Our target was a bacterial GYD domain-containing protein, or possibly one domain of it: MANYVVLMKMTPEGAKNLKDAPKRLAKYNEILAAEGAKITAAYATLGQYDFVAVIEGPEDFAKVAKCSAAISMLGALSTQTMPAMPVTDFFKVVAEI

Our starting binder was this antibody Fv: VH: EVKLDETGGGLVQPGRPMKLSCVASGFLAGLYYQNWVRQSPEKGLEWVAQIDHIGDDGETYYSDSVKGRFTISRDDSKSSVYLQMNNLRAEDMGIYYCTSMNPYGAYWGQGTLVTVSA VL: DVVMTQTPLSLPVSLGDQASISCRSSQSLLDDDGYNLLHWYLQKPGQSPKLLIYKATNRASGVPDRFSGSGSGTDFTLKISRVEAEDLGVYFCSQYLNIPYTFGGGTKLEIK

Predicted structure:
């Protein structure tokens, strides 16, 4: 299991239908769950990105790609997915250098 | 880590009210169907109530044995689910579990004991 | 209401044995997409139920591959290929197709 930080921008379609966002988010959660992933935190943001989420999921690249593609195909979000770790785990990695 | 933490159980006299709370952490509980399920030696596991996830307008459903007496609600800003239990009866006694479900999984808390005794 | 019937009620085994638990529903559990909305749980002594199998055949995260679910419609089976001490407890099936959601009466897996 690994962590991912996902940055999201609304497409024009997503912005026009923003009142559907709760239904879309529930659908995204189901797409993730089908591949063994879950949303652990999510925020609406102001600025360059519109949403940010933290996801816990498998390290399998094919599963990550499938989730990213399936969510993008729904047409409301453009996503950038970043593999991540807890900052305290990063400190342990640095200590071994 | 996923955690559901029920509180509010205890001893209550027949006919009196009690409110249970469930706090979720490690996941966004509002994206799940949120339920209360109770367990007793006589009846085993028995579903009590559901509140739909945020995408389905938050509709509520109740077992026939509790309709009109129990109310499920939630506060997504506090990651919490509640069960208001009015006019408690002896047959309501048991361990109450908070659950969060979707088509691919179910999370359960450790339960809170409700004892109904004169 | 959908009635869930489990057999056996008690299943004594030796460690390393295979175990098989049956669950029968009073109505088909197939949804419109062809999935069987039946779940299997294990409740160990002093603990809450934990999900083992979702949609009749799919192992939940972290569940060992010695657990397998099968069946469709109204007849479902949970198999344990090689019972370990940590598998002891009460197994429940449950349907989530129709409200009210309903549970089997449980099968106690115990050492003989």
């Amino acid at each position: 299991m690994a962590n991912y930080v996902v940055l999201m921008k609304m497409t024009p379609e997503g912005a026009k239908n923003l009142k559907d966002a709760p239904k879309r988010l529930a659908k995204y959660n189901e797409i993730l769950a089908a591949e063994g992933a879950k949303i652990t935190a999510a925020y609406a943001t102001l600025g360059q990105y519109d949403f940010v989420a933290v996801i816990e999921g498998p390290e399998d690249f094919a599963k990550v790609a499938k989730c990213s593609a399936a969510i993008s195909m729904l047409g409301a979000l453009s996503t950038q997915t970043m593999p991540a770790m807890p900052v305290t785990d990063f400190f342990k990695v640095v200590a071994e250098i | 880590e996923v955690k559901l933490d029920e509180t509010g159980g205890g001893l209550v006299q027949p006919g009196r009210p009690m409110k249970l709370s469930c706090v979720a952490s490690g996941f966004l509980a509002g994206l799940y169907y949120q339920n209360w399920v109770r367990q007793s030696p006589e009846k085993g596991l028995e579903w009590v109530a559901q509140i739909d996830h945020i995408g389905d307008d938050g509709e509520t459903y109740y077992s026939d044995s509790v309709k009109g007496r129990f109310t499920i609600s939630r506060d997504d800003s506090k990651s919490s689910v509640y069960l208001q239990m009015n006019n408690l009866r002896a047959e309501d006694m048991g361990i109450y579990y908070c659950t969060s479900m979707n088509p691919y999984g179910a999370y359960w808390g450790q339960g809170t004991l409700v004892t109904v005794s004169a | 209401d959908v009635v869930m019937t489990q057999t056996p009620l008690s299943l004594p085994v030796s460690l390393g044995d295979q175990a098989s638990i049956s669950c029968r529903s009073s109505q088909s559990l197939l949804d419109d997409d062809g999935y069987n909305l039946l779940h299997w749980y294990l409740q160990k002594p002093g603990q809450s139920p934990k999900l083992l199998i979702y949609k009749a055949t799919n192992r939940a995260s972290g569940v060992p591959d010695r657990f397998s679910g099968s069946g469709s419609g109204t007849d479902f089976t949970l198999k344990i290929s090689r019972v370990e001490a940590e598998d002891l407890g009460v197994y429940f099936c449950s349907q989530y197709l129709n409200i009210p959601y309903t549970f089997g009466g449980g099968t106690k897996l115990e050492i003989k």

The site combined a helical stretch of the target, from P22 to A34, with a strand from K38 to A42. I'll mark binder residues HC for heavy chain and LC for light chain, numbered sequentially along each. No structure or outcome here was measured; every statement about binding rests on a computed prediction of the interface.

At the start, HC V2 and HC L28 lay against the target's strand. Along the helical stretch, HC L31 and HC Y32 met target N29, the CDR-H2 loop reached target K23 and A26, and CDR-H3 covered target E30, A33 and A34. Each variant was built on the best design so far and compared with it.

We began with HC L31F, a swap in CDR-H1 that was predicted to disfavor binding. The leucine had rested against target L25 and N29, whereas the phenylalanine gave no reliable model of the complex. Both are hydrophobic, so perhaps the broad, rigid ring fitted this patch less well than a branched chain. We kept the leucine.

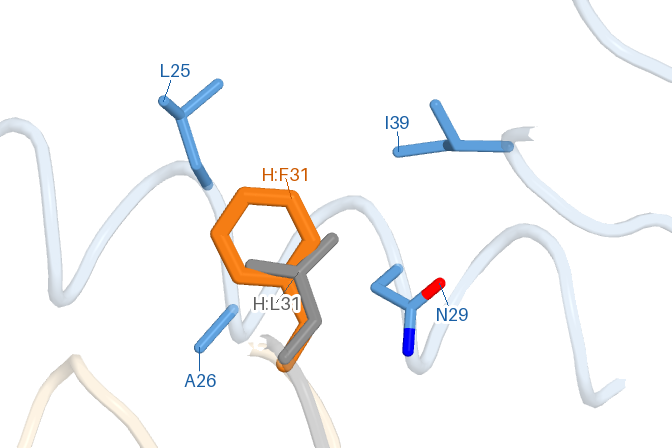
HC L31F beside target L25, A26, N29 and I39, with the old side chain gray, the new one orange and the target's residues blue, as in all the close-ups. Here and below, any dashes link polar atoms that lie close in one sampled model; the description keeps to bonds found in a majority of the models.

Together, HC L28N in CDR-H1 and HC Y104F in CDR-H3 rendered the binder far less potent in the prediction. HC L28 had covered target I39, T40 and A41, with a backbone hydrogen bond to I39, while HC Y104 had lain over target E30, A33 and A34. No trustworthy pose emerged for the pair. Making the leucine polar may have weakened its packing, but the tyrosine's lost hydroxyl could also have mattered. Neither swap was kept.

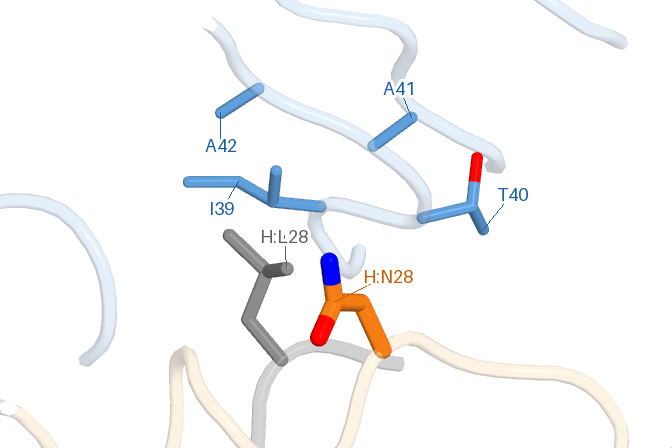
HC L28N with target I39, T40, A41 and A42.

The HC P103S variant was predicted to leave the binder better able to bind. In CDR-H3, the proline had simply leaned on target E30. Serine made two hydrogen bonds to that glutamate, one through its backbone. Proline has no backbone NH to donate, while serine offers both an NH and a hydroxyl, which plausibly explained the gain. This became the best design so far.

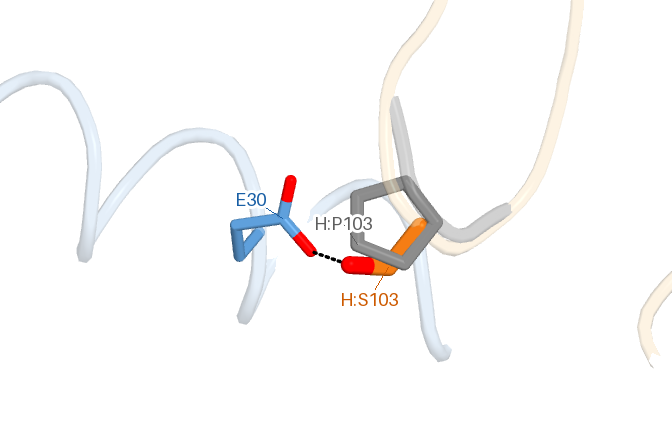
HC P103S with target E30.

With HC G105E in CDR-H3 and LC I99L in CDR-L3, the predicted affinity rose. The glycine had made no lasting contact, but the glutamate settled against target A33, and nearby HC N102 began to pack on target E30. LC position 99 had no steady contact before or after. The added packing was a plausible cause, although the swaps were never separated. Both were carried forward.

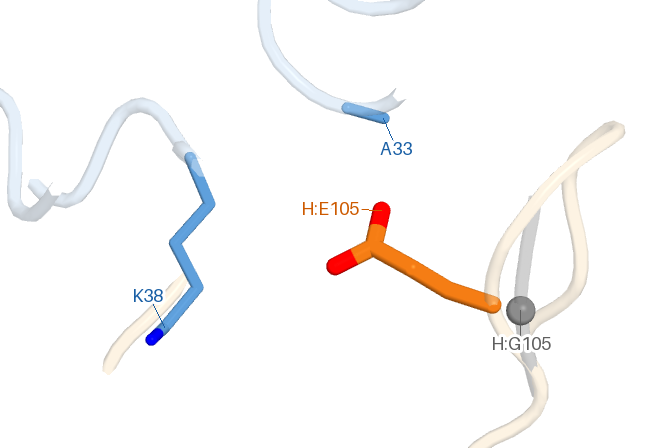
HC G105E with target A33 and K38.

Next came HC L31E, and its computed consequence for complex formation was a large loss. The leucine's contacts with target L25 and N29 gave way to a complex that could not be placed with confidence. A charge is costly to bury beside a hydrophobic residue. Taken with the phenylalanine result, this suggested a position sensitive to both shape and polarity, and the leucine stayed.

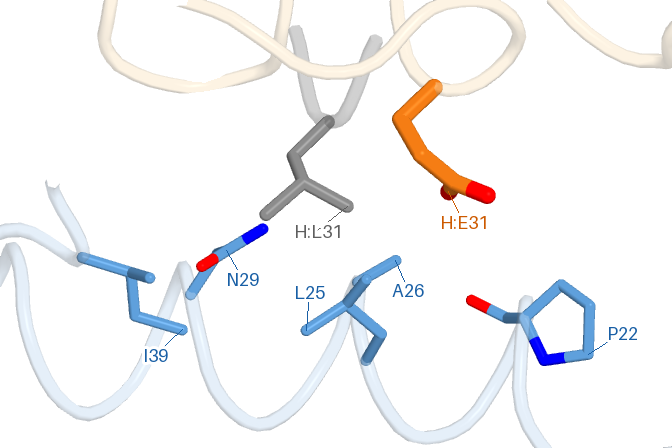
HC L31E with target P22, L25, A26, N29 and I39.

When HC F27L and HC N102D were modeled together, the complex was strongly destabilized. In CDR-H1, the phenylalanine had grazed target K38, I39 and T40, while the leucine grazed only I39. In CDR-H3, aspartate put a negative charge beside target E30, where the neutral asparagine had packed. HC L31 gained contact with target I39, but a salt bridge between HC D56 and target K23 disappeared. Repulsion was a likely contributor, though we could not separate it from the loss of the ring. Both swaps were dropped.

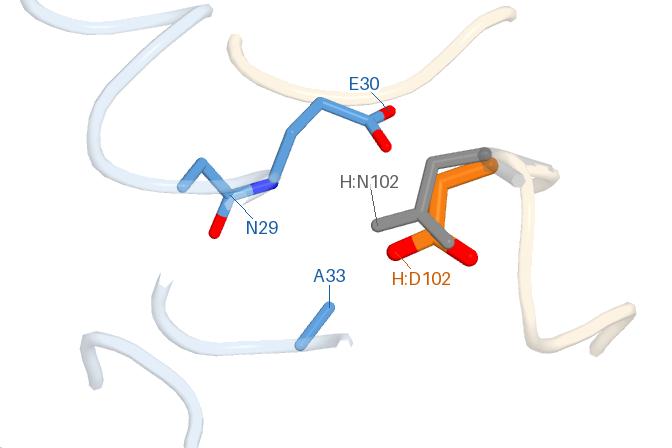
HC N102D with target N29, E30 and A33.

HC M101L, within CDR-H3, had an essentially neutral influence on predicted binding. Neither side chain made steady contact with the target, and exchanging one hydrophobic residue for another of similar size presumably disturbed the loop very little. The methionine remained.

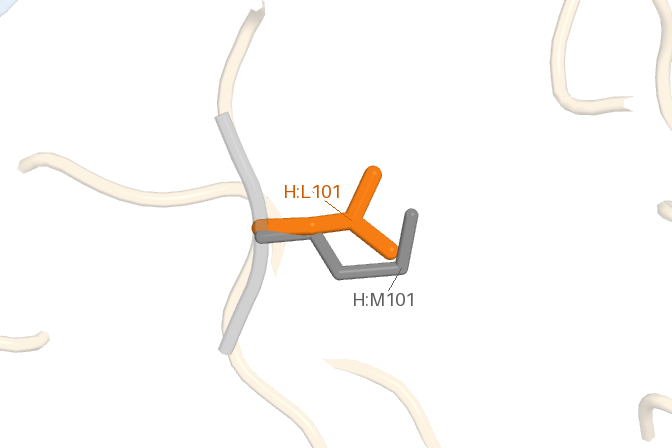
HC M101L, with no target residue close enough to be drawn.

LC N98Q rendered the binder neither appreciably more nor less potent in the model. This swap lengthened an amide side chain in CDR-L3 by one carbon, but neither version engaged the target. The best design so far was unchanged.

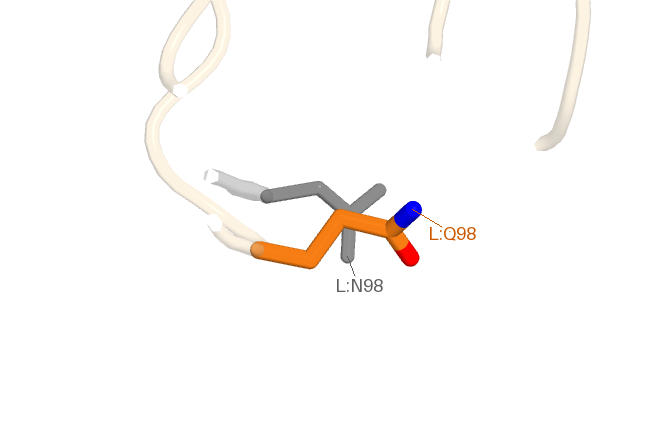
LC N98Q, with no target residue near enough to show.

The HC H53N variant was expected to bind about as well as its parent. The CDR-H2 histidine had packed against target A26, and the smaller asparagine only brushed it. An alanine offers just a methyl group, so that contact may have been worth little. We stayed with histidine.

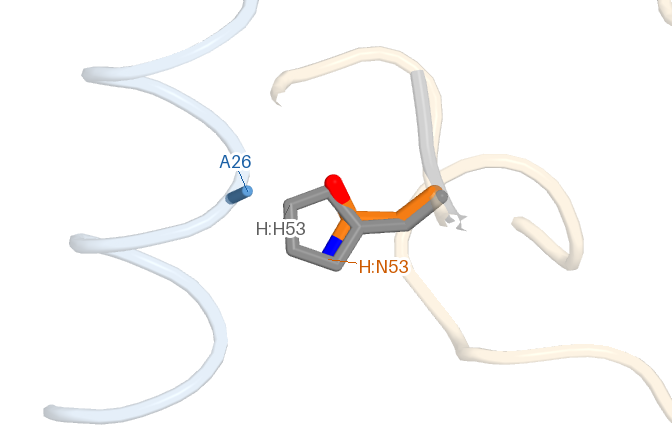
HC H53N with target A26.

With HC D56Y, also in CDR-H2, the predicted affinity stayed roughly where it was. The aspartate's salt bridge to target K23 was replaced by tyrosine packing against that lysine, and HC G55 lost its backbone hydrogen bond to the same residue. Lysine has a long hydrocarbon stem beneath its charge, so contact with a ring may have made up for the lost polar interactions. The aspartate was retained.

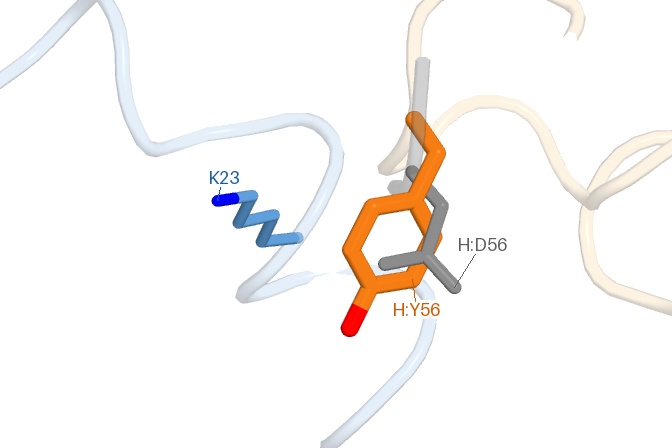
HC D56Y with target K23.

For HC F27Y, the computed consequence for complex formation was no real difference. Like the phenylalanine, the tyrosine only skimmed target K38, I39 and T40. The ring was preserved and its added hydroxyl found no evident partner on the target, so we continued with phenylalanine.

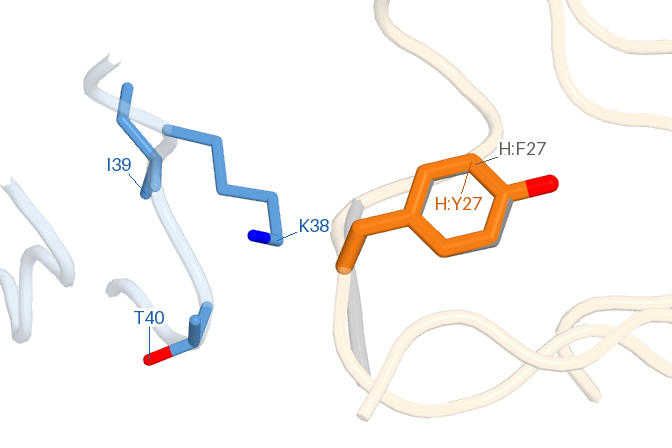
HC F27Y with target K38, I39 and T40.

When HC Y32R and HC E105W were modeled as a pair, the complex was greatly destabilized. The CDR-H1 tyrosine had rested on target N29 and the CDR-H3 glutamate on target A33, and the variant had no dependable pose. One swap traded a flat ring for a flexible, charged chain, and the other added considerable bulk. Either could have upset the fit, and neither went forward.

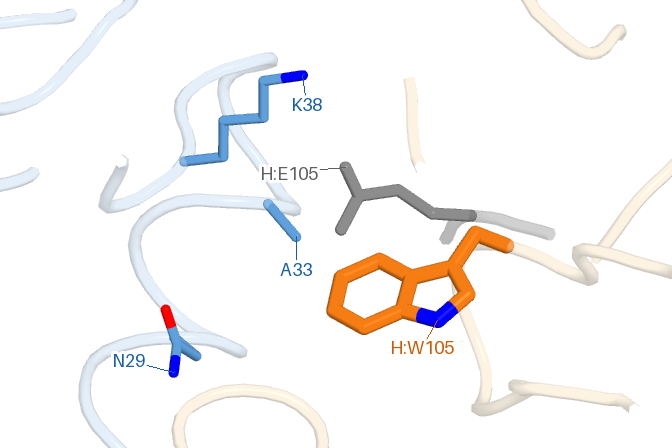
HC E105W with target N29, A33 and K38.

HC Y104N, within CDR-H3, was predicted to disfavor binding strongly. The tyrosine had covered target A33 and A34; the asparagine instead made a hydrogen bond to the backbone of target E30. Two backbone hydrogen bonds also vanished, from HC S103 to target E30 and from HC G55 to target K23. Apparently one new polar contact could not replace a ring lying across two alanines, which may also have steadied the wider interface. The tyrosine stayed.

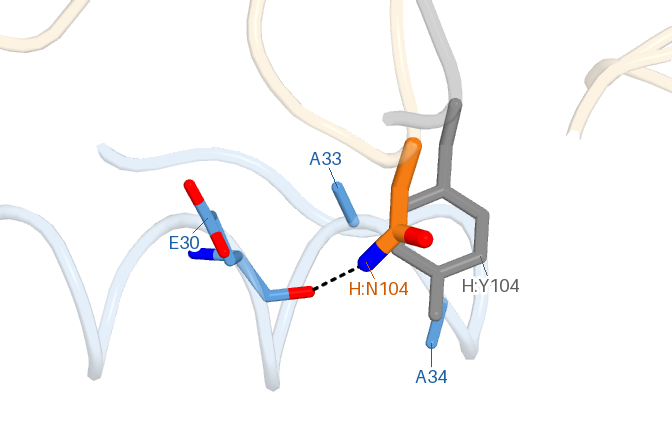
HC Y104N with target E30, A33 and A34.

The combination of HC F27T and HC E105Y rendered the binder much less potent, by prediction. The phenylalanine's light contact with the target's strand and the glutamate's packing on target A33 gave way to an uncertain pose. Both variants lacking a ring at HC 27 had now fared badly, as had both with a large ring at HC 105. All carried a second swap, however, so these remained suspicions. We discarded the pair.

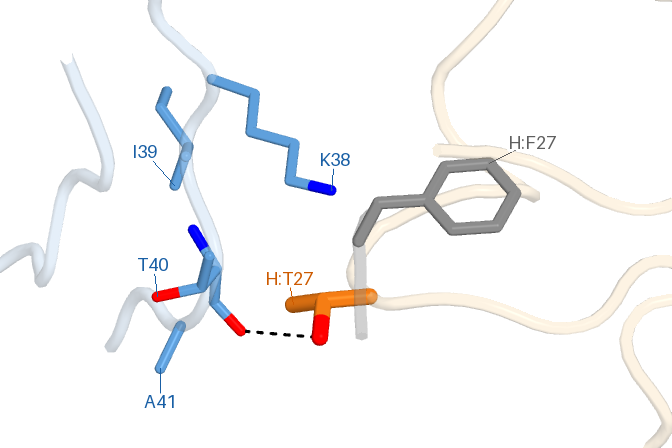
HC F27T with target K38, I39, T40 and A41.

The HC G30F variant was predicted to be better able to bind the target. This CDR-H1 glycine had made no consistent contact, and the phenylalanine just reached target L25. A ring suits a leucine neighbor, but so faint a contact hardly explained the gain; replacing glycine may also have stiffened the loop. This became the best design so far.

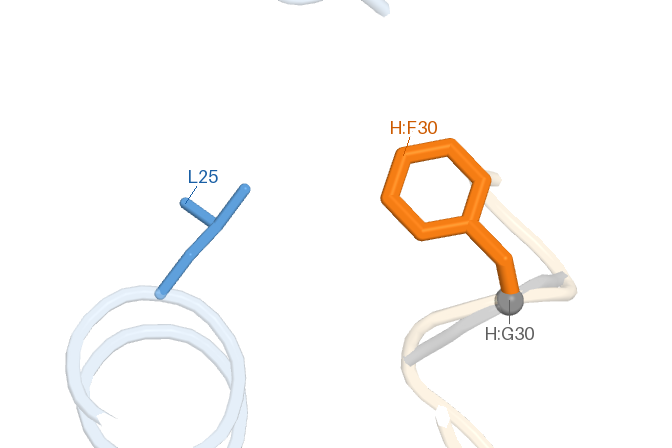
HC G30F with target L25.

With HC G55D, the predicted affinity fell sharply. The CDR-H2 glycine had made a backbone hydrogen bond to target K23, whereas the aspartate held no steady contact. HC F30 packed more closely on target L25, but HC H53 left target A26 and HC D56 lost its salt bridge to target K23. Since weakening those CDR-H2 contacts had been tolerated earlier, the likelier problem was that the loop needed glycine's small size or backbone freedom to sit properly. We kept the glycine.

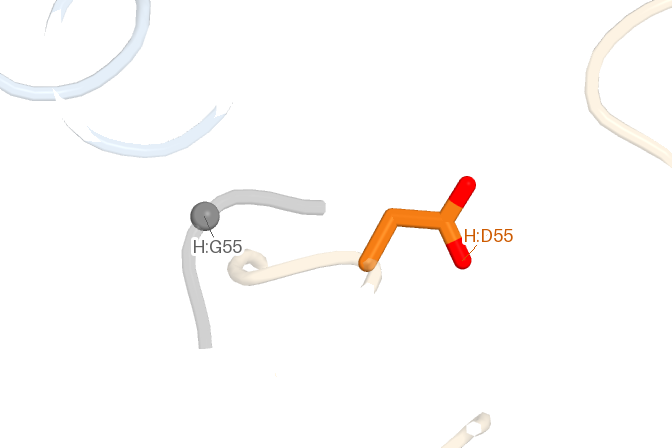
HC G55D, with the old binder laid onto the new pose and no target residue close enough to be drawn.

Then came HC N102L, whose computed consequence for complex formation was a loss. The asparagine had packed on target E30, while the leucine only glanced off target N29 and A33. HC L31 gained a backbone hydrogen bond to target N29, but HC Y32 lost both its hydrogen bond and its packing there, and the HC D56 salt bridge went too. Alongside the aspartate variant, this suggested that a neutral, polar side chain best suited the spot beside target E30. The asparagine remained.

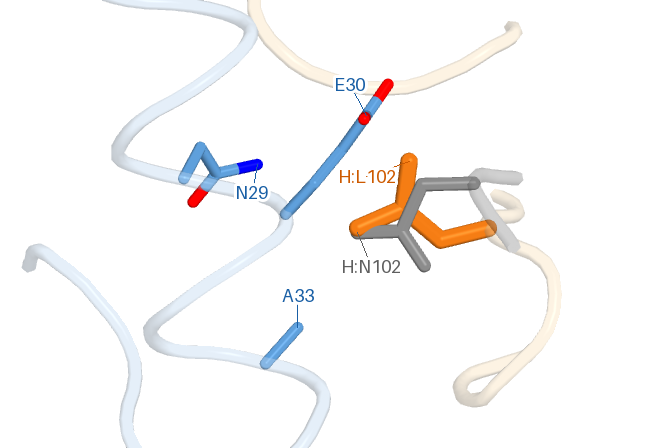
HC N102L with target N29, E30 and A33.

When HC E105I was modeled, the complex was largely unaffected. The glutamate had packed against target A33, and the isoleucine made only slight contact with it. Evidently neither the negative charge nor close packing was essential in this model. The glutamate stayed.

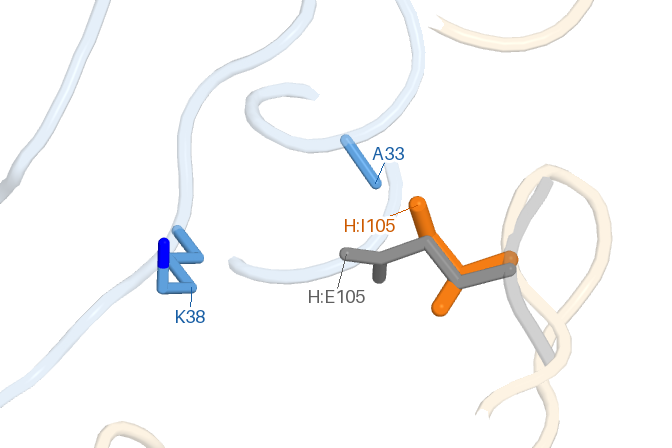
HC E105I with target A33 and K38.

That left a best overall design carrying HC G30F, HC P103S, HC G105E and LC I99L. It was predicted to bind far better than the starting antibody, with a confidently modeled interface.

Here is its sequence: VH: EVKLDETGGGLVQPGRPMKLSCVASGFLAFLYYQNWVRQSPEKGLEWVAQIDHIGDDGETYYSDSVKGRFTISRDDSKSSVYLQMNNLRAEDMGIYYCTSMNSYEAYWGQGTLVTVSA VL: DVVMTQTPLSLPVSLGDQASISCRSSQSLLDDDGYNLLHWYLQKPGQSPKLLIYKATNRASGVPDRFSGSGSGTDFTLKISRVEAEDLGVYFCSQYLNLPYTFGGGTKLEIK

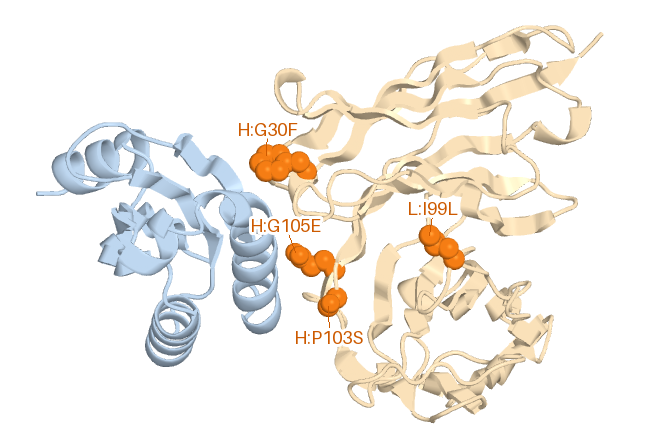
The whole final complex, with the target pale blue, the binder pale orange and the side chains that differ from the start as orange spheres.

So what did this target want? The predictions favored an interface carried by the heavy chain. In CDR-H1, that meant leucine at HC 31 against target L25, A26 and N29, and phenylalanine over glycine at HC 30. HC L28 covered the target's strand and HC Y32 hydrogen-bonded to target N29, though neither was tested alone. CDR-H2 approached target P22 and K23 with HC I54 and a glycine at HC 55, while HC 53 and HC 56 each tolerated an alternative. In CDR-H3, the predictions favored a neutral amide at HC 102 and a hydrogen-bond donor at HC 103 for target E30, a tyrosine ring at HC 104 over target A33 and A34, and a medium-sized side chain at HC 105.

They disfavored phenylalanine or glutamate at HC 31, aspartate at HC 55, leucine at HC 102 and asparagine at HC 104. More tentatively, since the evidence came from paired swaps, they argued against placing a negative charge at HC 102 beside target E30, removing the ring at HC 27, or adding a large one at HC 105.